Mutating a minibinder against the bacterial potassium transporter TrkA

Target sequence: MLIIGHDLLQDLDFHFFQENEIIQEDRIYCVFYDEKSISYLKAKHAQFAILVQNKDEIFLSNALQAKFLIFQDPKLAQFASKVAEFYIFDSKILMLANTLQNLEKFYKLKVDGIILKTKIHNLPKLYP

Starting binder sequence: HRRRRRDADLESLSSSESSERAQRRQRQRQFFQDLLRLAENKDGAGSEELRQIIKRALRRFDEYEEEEQ

Here is the predicted structure of the unmutated complex.
Amino acid sequence: MLIIGHDLLQDLDFHFFQENEIIQEDRIYCVFYDEKSISYLKAKHAQFAILVQNKDEIFLSNALQAKFLIFQDPKLAQFASKVAEFYIFDSKILMLANTLQNLEKFYKLKVDGIILKTKIHNLPKLYP
Amino acid sequence: HRRRRRDADLESLSSSESSERAQRRQRQRQFFQDLLRLAENKDGAGSEELRQIIKRALRRFDEYEEEEQ
Repeated sequence: MLIIGHDLLQDLDFHFFQENEIIQEDRIYCVFYDEKSISYLKAKHAQFAILVQNKDEIFLSNALQAKFLIFQDPKLAQFASKVAEFYIFDSKILMLANTLQNLEKFYKLKVDGIILKTKIHNLPKLYP
Repeated sequence: HRRRRRDADLESLSSSESSERAQRRQRQRQFFQDLLRLAENKDGAGSEELRQIIKRALRRFDEYEEEEQ
């Protein structure tokens, strides 16, 4: 299981994508599902992750080659993990976490990893 | 040409590992086939760009299958 947010384990650089931002190769850009933004990021050969809000976005985001699918809702994350296992998604399933404590509850979701909310730079304040 | 060389290069792989890779590719192909079927059944079923991405993925799976023969 990936643990994004531990200083000694992972060195992935997640940024919420902002309009008119200059794309940097070393970043993973986070967006809500939006075909305009995804098309732009793909045209720039950027790595991106989708902040998934519903079941349809799971399928569409994997088809659009998102590197990560990020979930706030553990029930939706658990469903995505089952779908990803059945279809053998290339996209990895990540659960948002507020802390790195009590990791066992994330293991039972069978997600590919967790990510601390604070490790996504410029994440919108209204995103729970 | 390339198919023949590819088969010889894989002689070191176990039978079990080859079977698992083929099964993995079949499931990934099934995802794109199911998604394409849904996309073609609705006039609002995603952009033409998405449809072309799906078709390119399916052609890639055909190429993998050809290389293994």

All structures and binding outcomes here are computed predictions, not measurements.

Round 1. Problem: Could you say whether the binder mutations D34N/E49G/I53P favor binding? Solution: No, they are predicted to be unfavorable. In the parent (the best design so far), D34 on helix 2 hydrogen-bonds to target Y87, while on helix 3 E49 grazes target S39 and I53 rests against target L64. The variant cannot be placed reliably. Glycine and proline both destabilize helices, so helix 3 may suffer. The starting design stays.

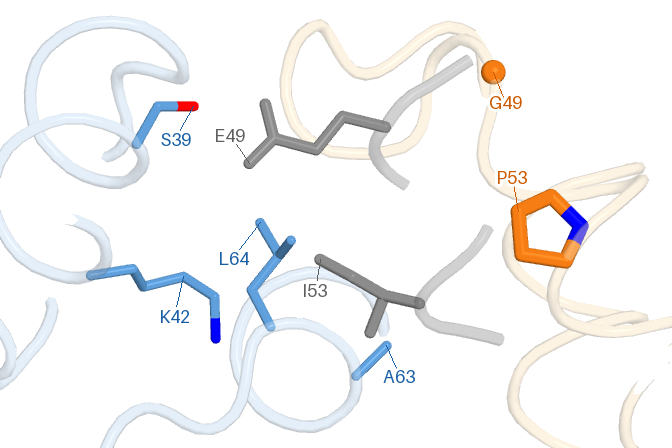
I53P and E49G on the parent's pose near target S39, K42, A63 and L64, with old side chains gray, new ones orange and target residues blue. In every panel, a dashed line is a polar contact in that particular model; the text goes by what most predictions agree on, which may be fewer bonds.

Round 2. Problem: Is R24Y/F31Y likely to make the binder stickier? Solution: No, it is predicted to be less sticky. On the parent's helix 2, R24 touches target I88, and F31 nestles among target F59, N62, A63, Y87 and F89, a largely nonpolar site suited to a ring. With no dependable pose for the variant, neither tyrosine can be singled out. Both are dropped.

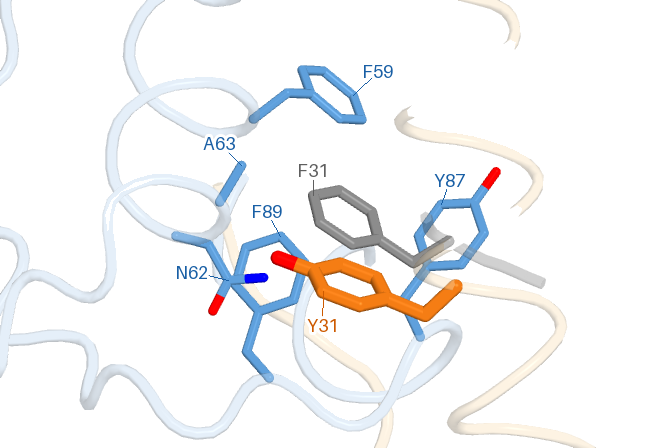
F31Y on the parent's pose, with target F59, N62, A63, Y87 and F89.

Round 3. Problem: What is Q30E/L35Q/I53F likely to do to binding? Solution: The prediction is diminished binding. Binder Q30 only brushes target Y87, L35 brushes target F59 and A63, and I53 meets target L64. The variant's position is uncertain. Polar glutamine may suit that greasy surface poorly, or phenylalanine may crowd it. The parent stands.

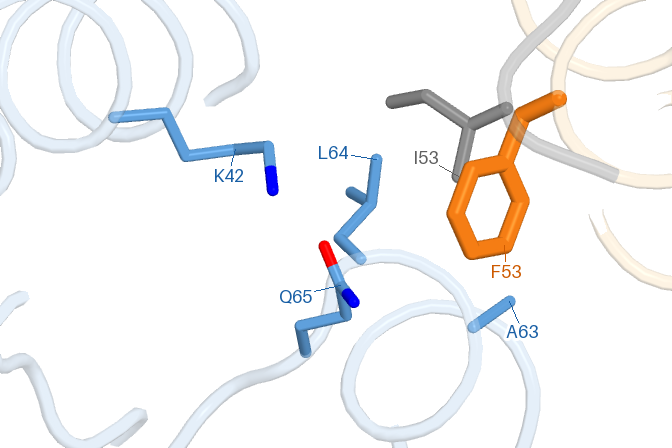
I53F on the parent's pose, with target K42, A63, L64 and Q65.

Round 4. Problem: What does R27I/E49H/L50Q/I53K do to affinity? Solution: It lowers predicted affinity. Binder R27 lies along target F86, Y87 and I88, E49 skims target S39, and L50 and I53 cover target L60 and L64. No convincing complex emerges. Putting glutamine and lysine against those target leucines plausibly spoils hydrophobic contact, though the other mutations may contribute. None is kept.

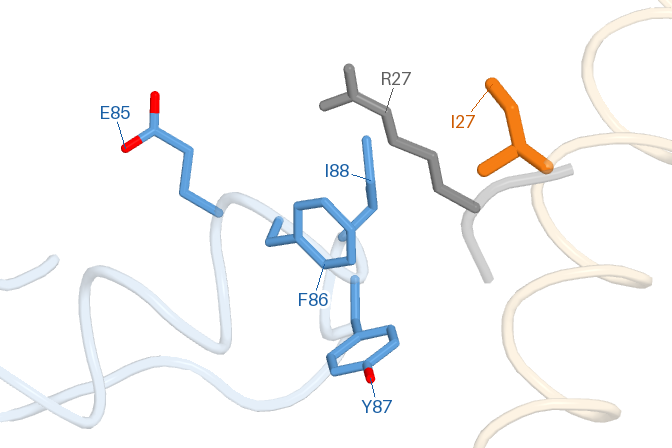
R27I on the parent's pose, with target E85, F86, Y87 and I88.

Round 5. Problem: Would E49L/L50V bind any differently from the parent? Solution: Yes, more strongly in the prediction. Where E49 hardly reached target S39, L49 sits against target E35 and L64. V50 preserves the contact with target L60, and binder S47 gains a hydrogen bond to target E35. Replacing an acid with leucine beside an acidic and a nonpolar residue may help, but the mutations are not tested separately. Both carry forward.

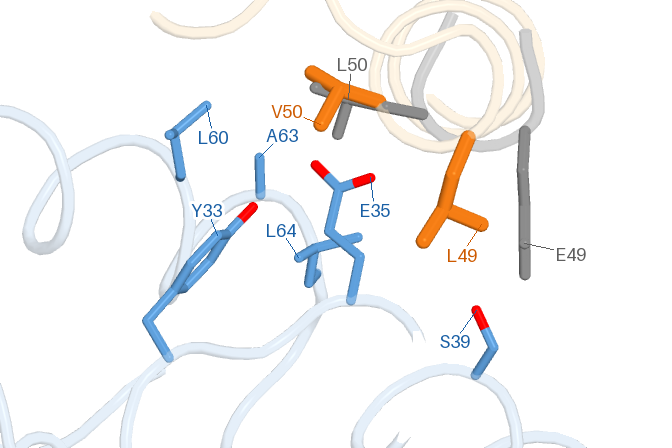
E49L and L50V, with target Y33, E35, S39, L60, A63 and L64.

Round 6. Problem: Is Q28E/R60I a favorable change for binding? Solution: No, it is predicted to be strongly unfavorable. Binder Q28 touches target I88 and hydrogen-bonds to its backbone and to target D90. Binder R60, on helix 3, has no lasting contact. The variant has no trustworthy pose. Glutamate cannot donate those hydrogen bonds and would face another acid, a plausible cause. The parent is retained.

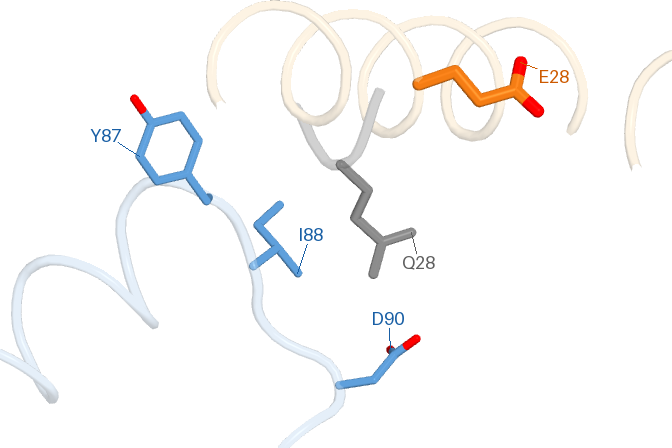
Q28E on the parent's pose, with target Y87, I88 and D90.

Round 7. Problem: Is R27K/F32T likely to make the binder stickier? Solution: No, it is expected to be far less sticky. Binder R27 now hydrogen-bonds to the backbone of target F86 and touches I88, while binder F32 covers target A63. The variant finds no settled position. Lysine keeps the charge but lacks arginine's flat hydrogen-bonding group, and threonine offers little nonpolar surface, so either could matter. Both are discarded.

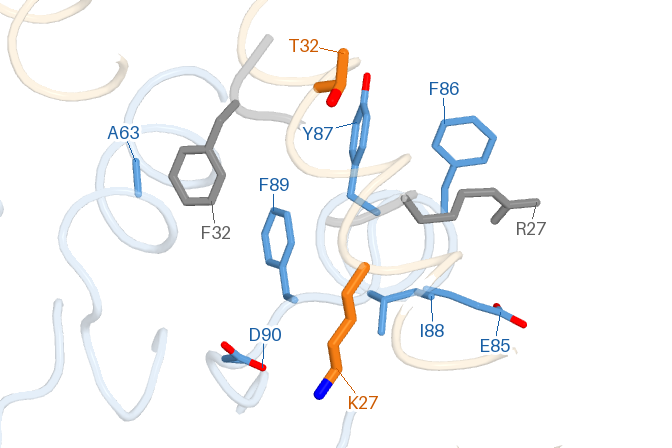
R27K and F32T on the parent's pose, with target A63 and the stretch from E85 to D90.

Round 8. Problem: What is L38W likely to do to binding? Solution: It is predicted to enhance it. Binder L38, on helix 2, makes no consistent contact, whereas W38 lies against target D56. The larger ring apparently spans a gap that leucine cannot. This lone mutation earns the credit and joins the parent.

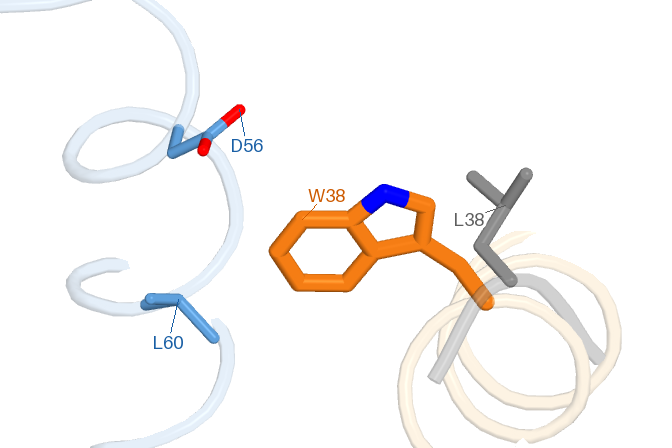
L38W, with target D56 and L60.

Round 9. Problem: What does F31Y/I53S do to affinity? Solution: Computed affinity falls. Y31 keeps the ring contacts with target F59, Y87 and F89, and hydrogen-bonds to target N62 and the backbones of F59 and A63. S53 trades contact with target L64 for a hydrogen bond to the A63 backbone. Meanwhile binder R27 leaves target I88, and binder Q28 and D34 lose their hydrogen bonds to target D90 and Y87. The gains seem not to cover the losses in this parent, which stays.

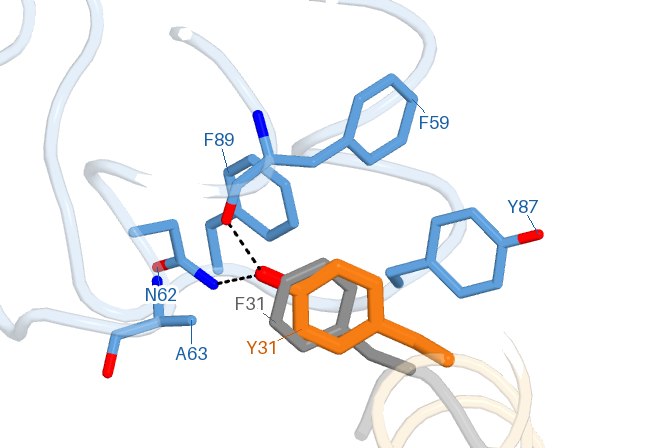
F31Y, with target F59, N62, A63, Y87 and F89.

Round 10. Problem: Would F31M/L35W/G46H bind any differently from the parent? Solution: Yes, much more weakly, according to the prediction. Binder F31 occupies the site lined by target F59, Y87 and F89, L35 leans on target F59, and loop residue G46 has no stable partner. The variant cannot be positioned with confidence. Methionine gives up the aromatic ring, and tryptophan may be too bulky next door. The parent is unchanged.

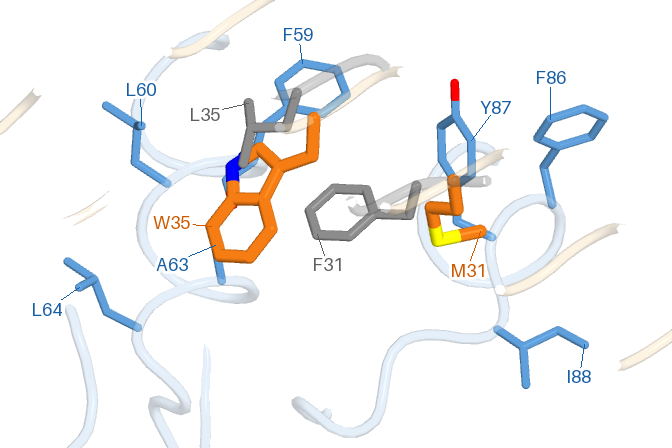
F31M and L35W on the parent's pose, with target F59, L60, A63, L64, F86, Y87 and I88.

Round 11. Problem: Could you say whether E20L/D34G favors binding? Solution: No, the prediction is strongly unfavorable. Binder E20 makes no regular contact, D34 hydrogen-bonds to target Y87, and the variant's pose is unreliable. Glycine removes that bond and may loosen helix 2, though leucine's part is unknown. Neither is adopted.

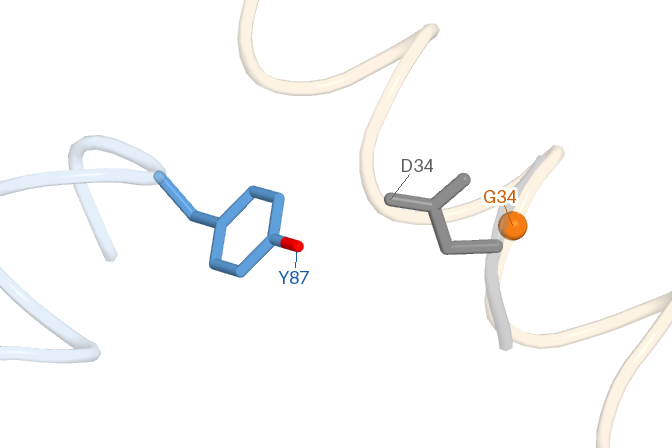
D34G, with target Y87.

Round 12. Problem: Is Q28K/G46R likely to make the binder stickier? Solution: No, predicted stickiness is about the same. K28 still touches target I88 but exchanges glutamine's hydrogen bonds for a salt bridge with target D90. R46 just grazes target L60, where glycine had no partner. Together with round 6, this suggests that the site tolerates a positive charge better than a negative one. The parent stays.

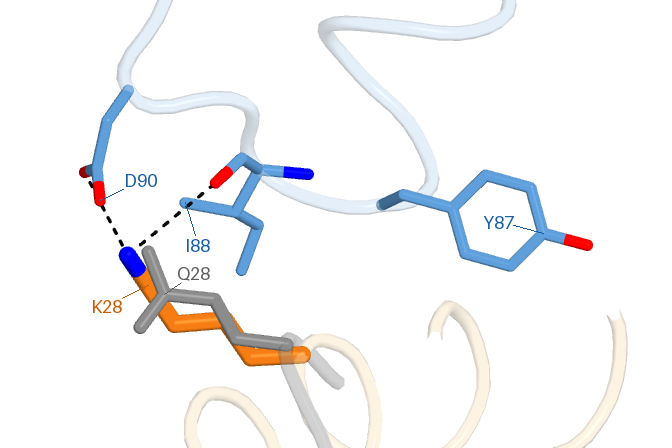
Q28K, with target Y87, I88 and D90.

Round 13. Problem: What is S15P/F32Y/G46S/E67R likely to do to binding? Solution: Modelled binding improves. Y32 covers target A63 as phenylalanine did, and binder D34 now also rests against target Y87. Binder loop positions 15 and 46 and helix 3 position 67 have no lasting contact before or after. The contacts do little to explain the gain. All four carry forward.

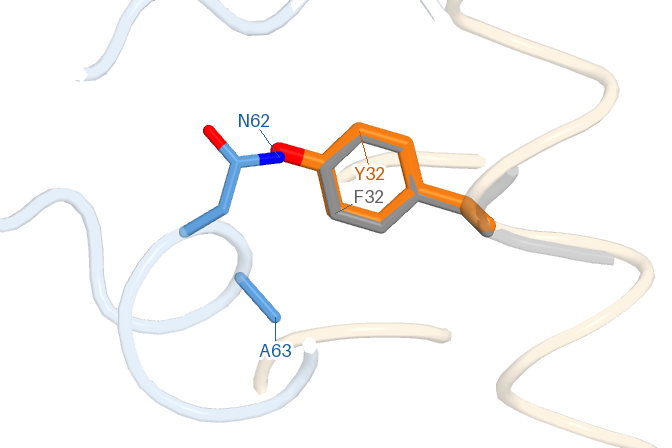
F32Y, with target N62 and A63.

Round 14. Problem: What does R24L/F31Y/I53S do to affinity? Solution: It raises predicted affinity. L24 replaces arginine against target I88, a natural hydrophobic pairing. Y31 and S53 form the same hydrogen bonds as in round 9, and binder R27, Q28 and D34 suffer the same losses. This time the pose shifts, and binder R4 touches target A84 and F89 and hydrogen-bonds to the F89 backbone. R24L may tip the balance, but the parent has also changed since round 9. All three are kept.

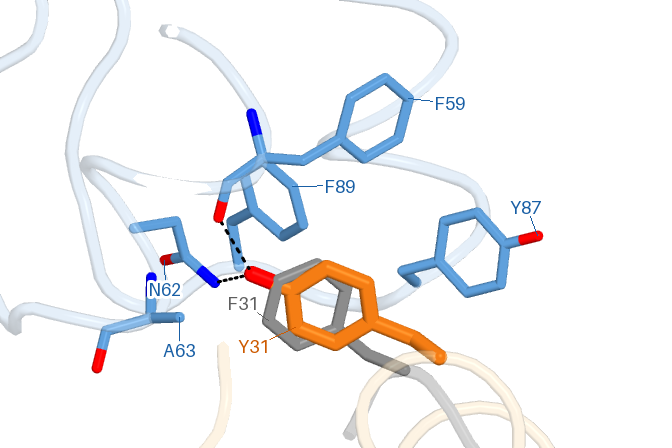
F31Y, with target F59, N62, A63, Y87 and F89.

Round 15. Problem: Would R2P bind any differently from the parent? Solution: No, the prediction is essentially the same. Proline in the binder's opening loop removes R2's salt bridge with target E85, and binder R6 loses its own with target D112. However, R6 now touches target D90, and the backbone of binder A8 hydrogen-bonds to it. This segment seems able to swap partners at little cost. R2 stays.

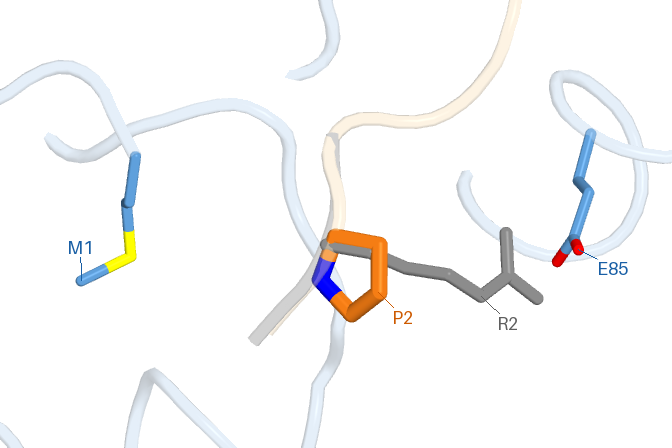
R2P, with target M1 and E85.

Round 16. Problem: Is A39V/Y64L a favorable change for binding? Solution: Yes, it is predicted to be favorable. On helix 2, V39 lightly touches target L60, which alanine did not. Binder position 64, on helix 3, has no consistent contact either way, and binder R6 loses its salt bridge with target D112. These changes do not clearly account for the gain. Both mutations are kept.

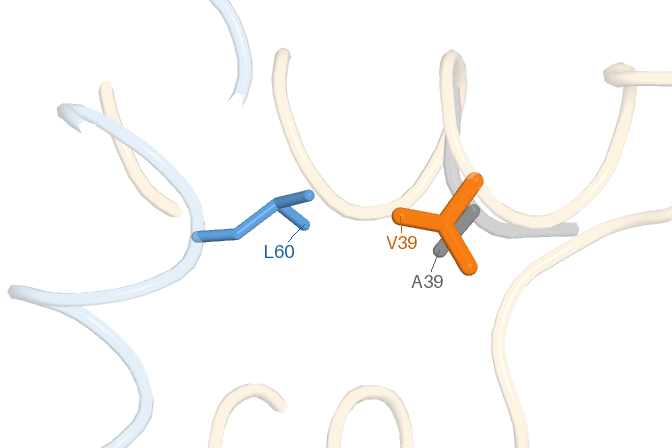
A39V, with target L60.

The best design comes from round 16 and is predicted, with a confident interface, to bind far better than the start.

Final binder sequence: HRRRRRDADLESLSPSESSERAQLRQRQRQYYQDLLRWVENKDGASSELVRQSIKRALRRFDELEEREQ

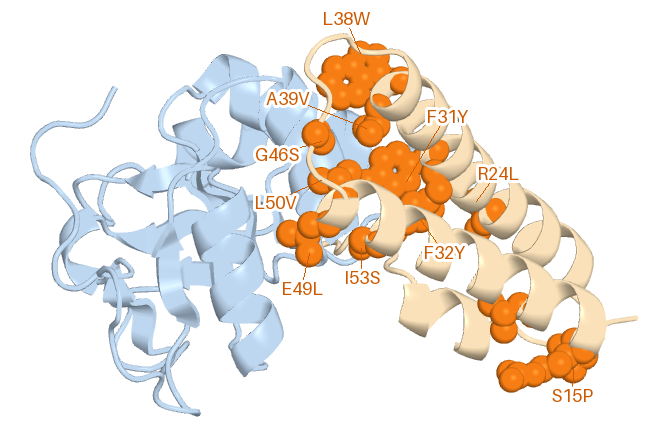
The final complex, with the target pale blue, the binder pale orange and side chains that differ from the start as orange spheres.

The predictions favor an aromatic ring at binder position 31, among target F59, Y87 and F89. Tyrosine adds hydrogen bonds there, but appears in an improved design only alongside L24 and S53. Target L60 and L64 suit nonpolar partners, supplied by binder L35, W38, L49 and V50, with W38 also reaching target D56. Target A63 takes a ring at binder position 32 and a backbone hydrogen bond from S53. Around target F86 to I88, the favored binder residues are L24, R27 and Q28, with lysine apparently tolerated at 28. At the edges, binder S47 hydrogen-bonds to target E35, and binder R4 pairs with target D112.

The predictions argue against an acid at binder position 28, loss of the ring at 31 or 32, replacement of R27, glutamine at 35 or 50, bulky or charged residues at 53, and glycine or proline within the contacting helices. Each warning comes from mutations made together, so it remains an inference.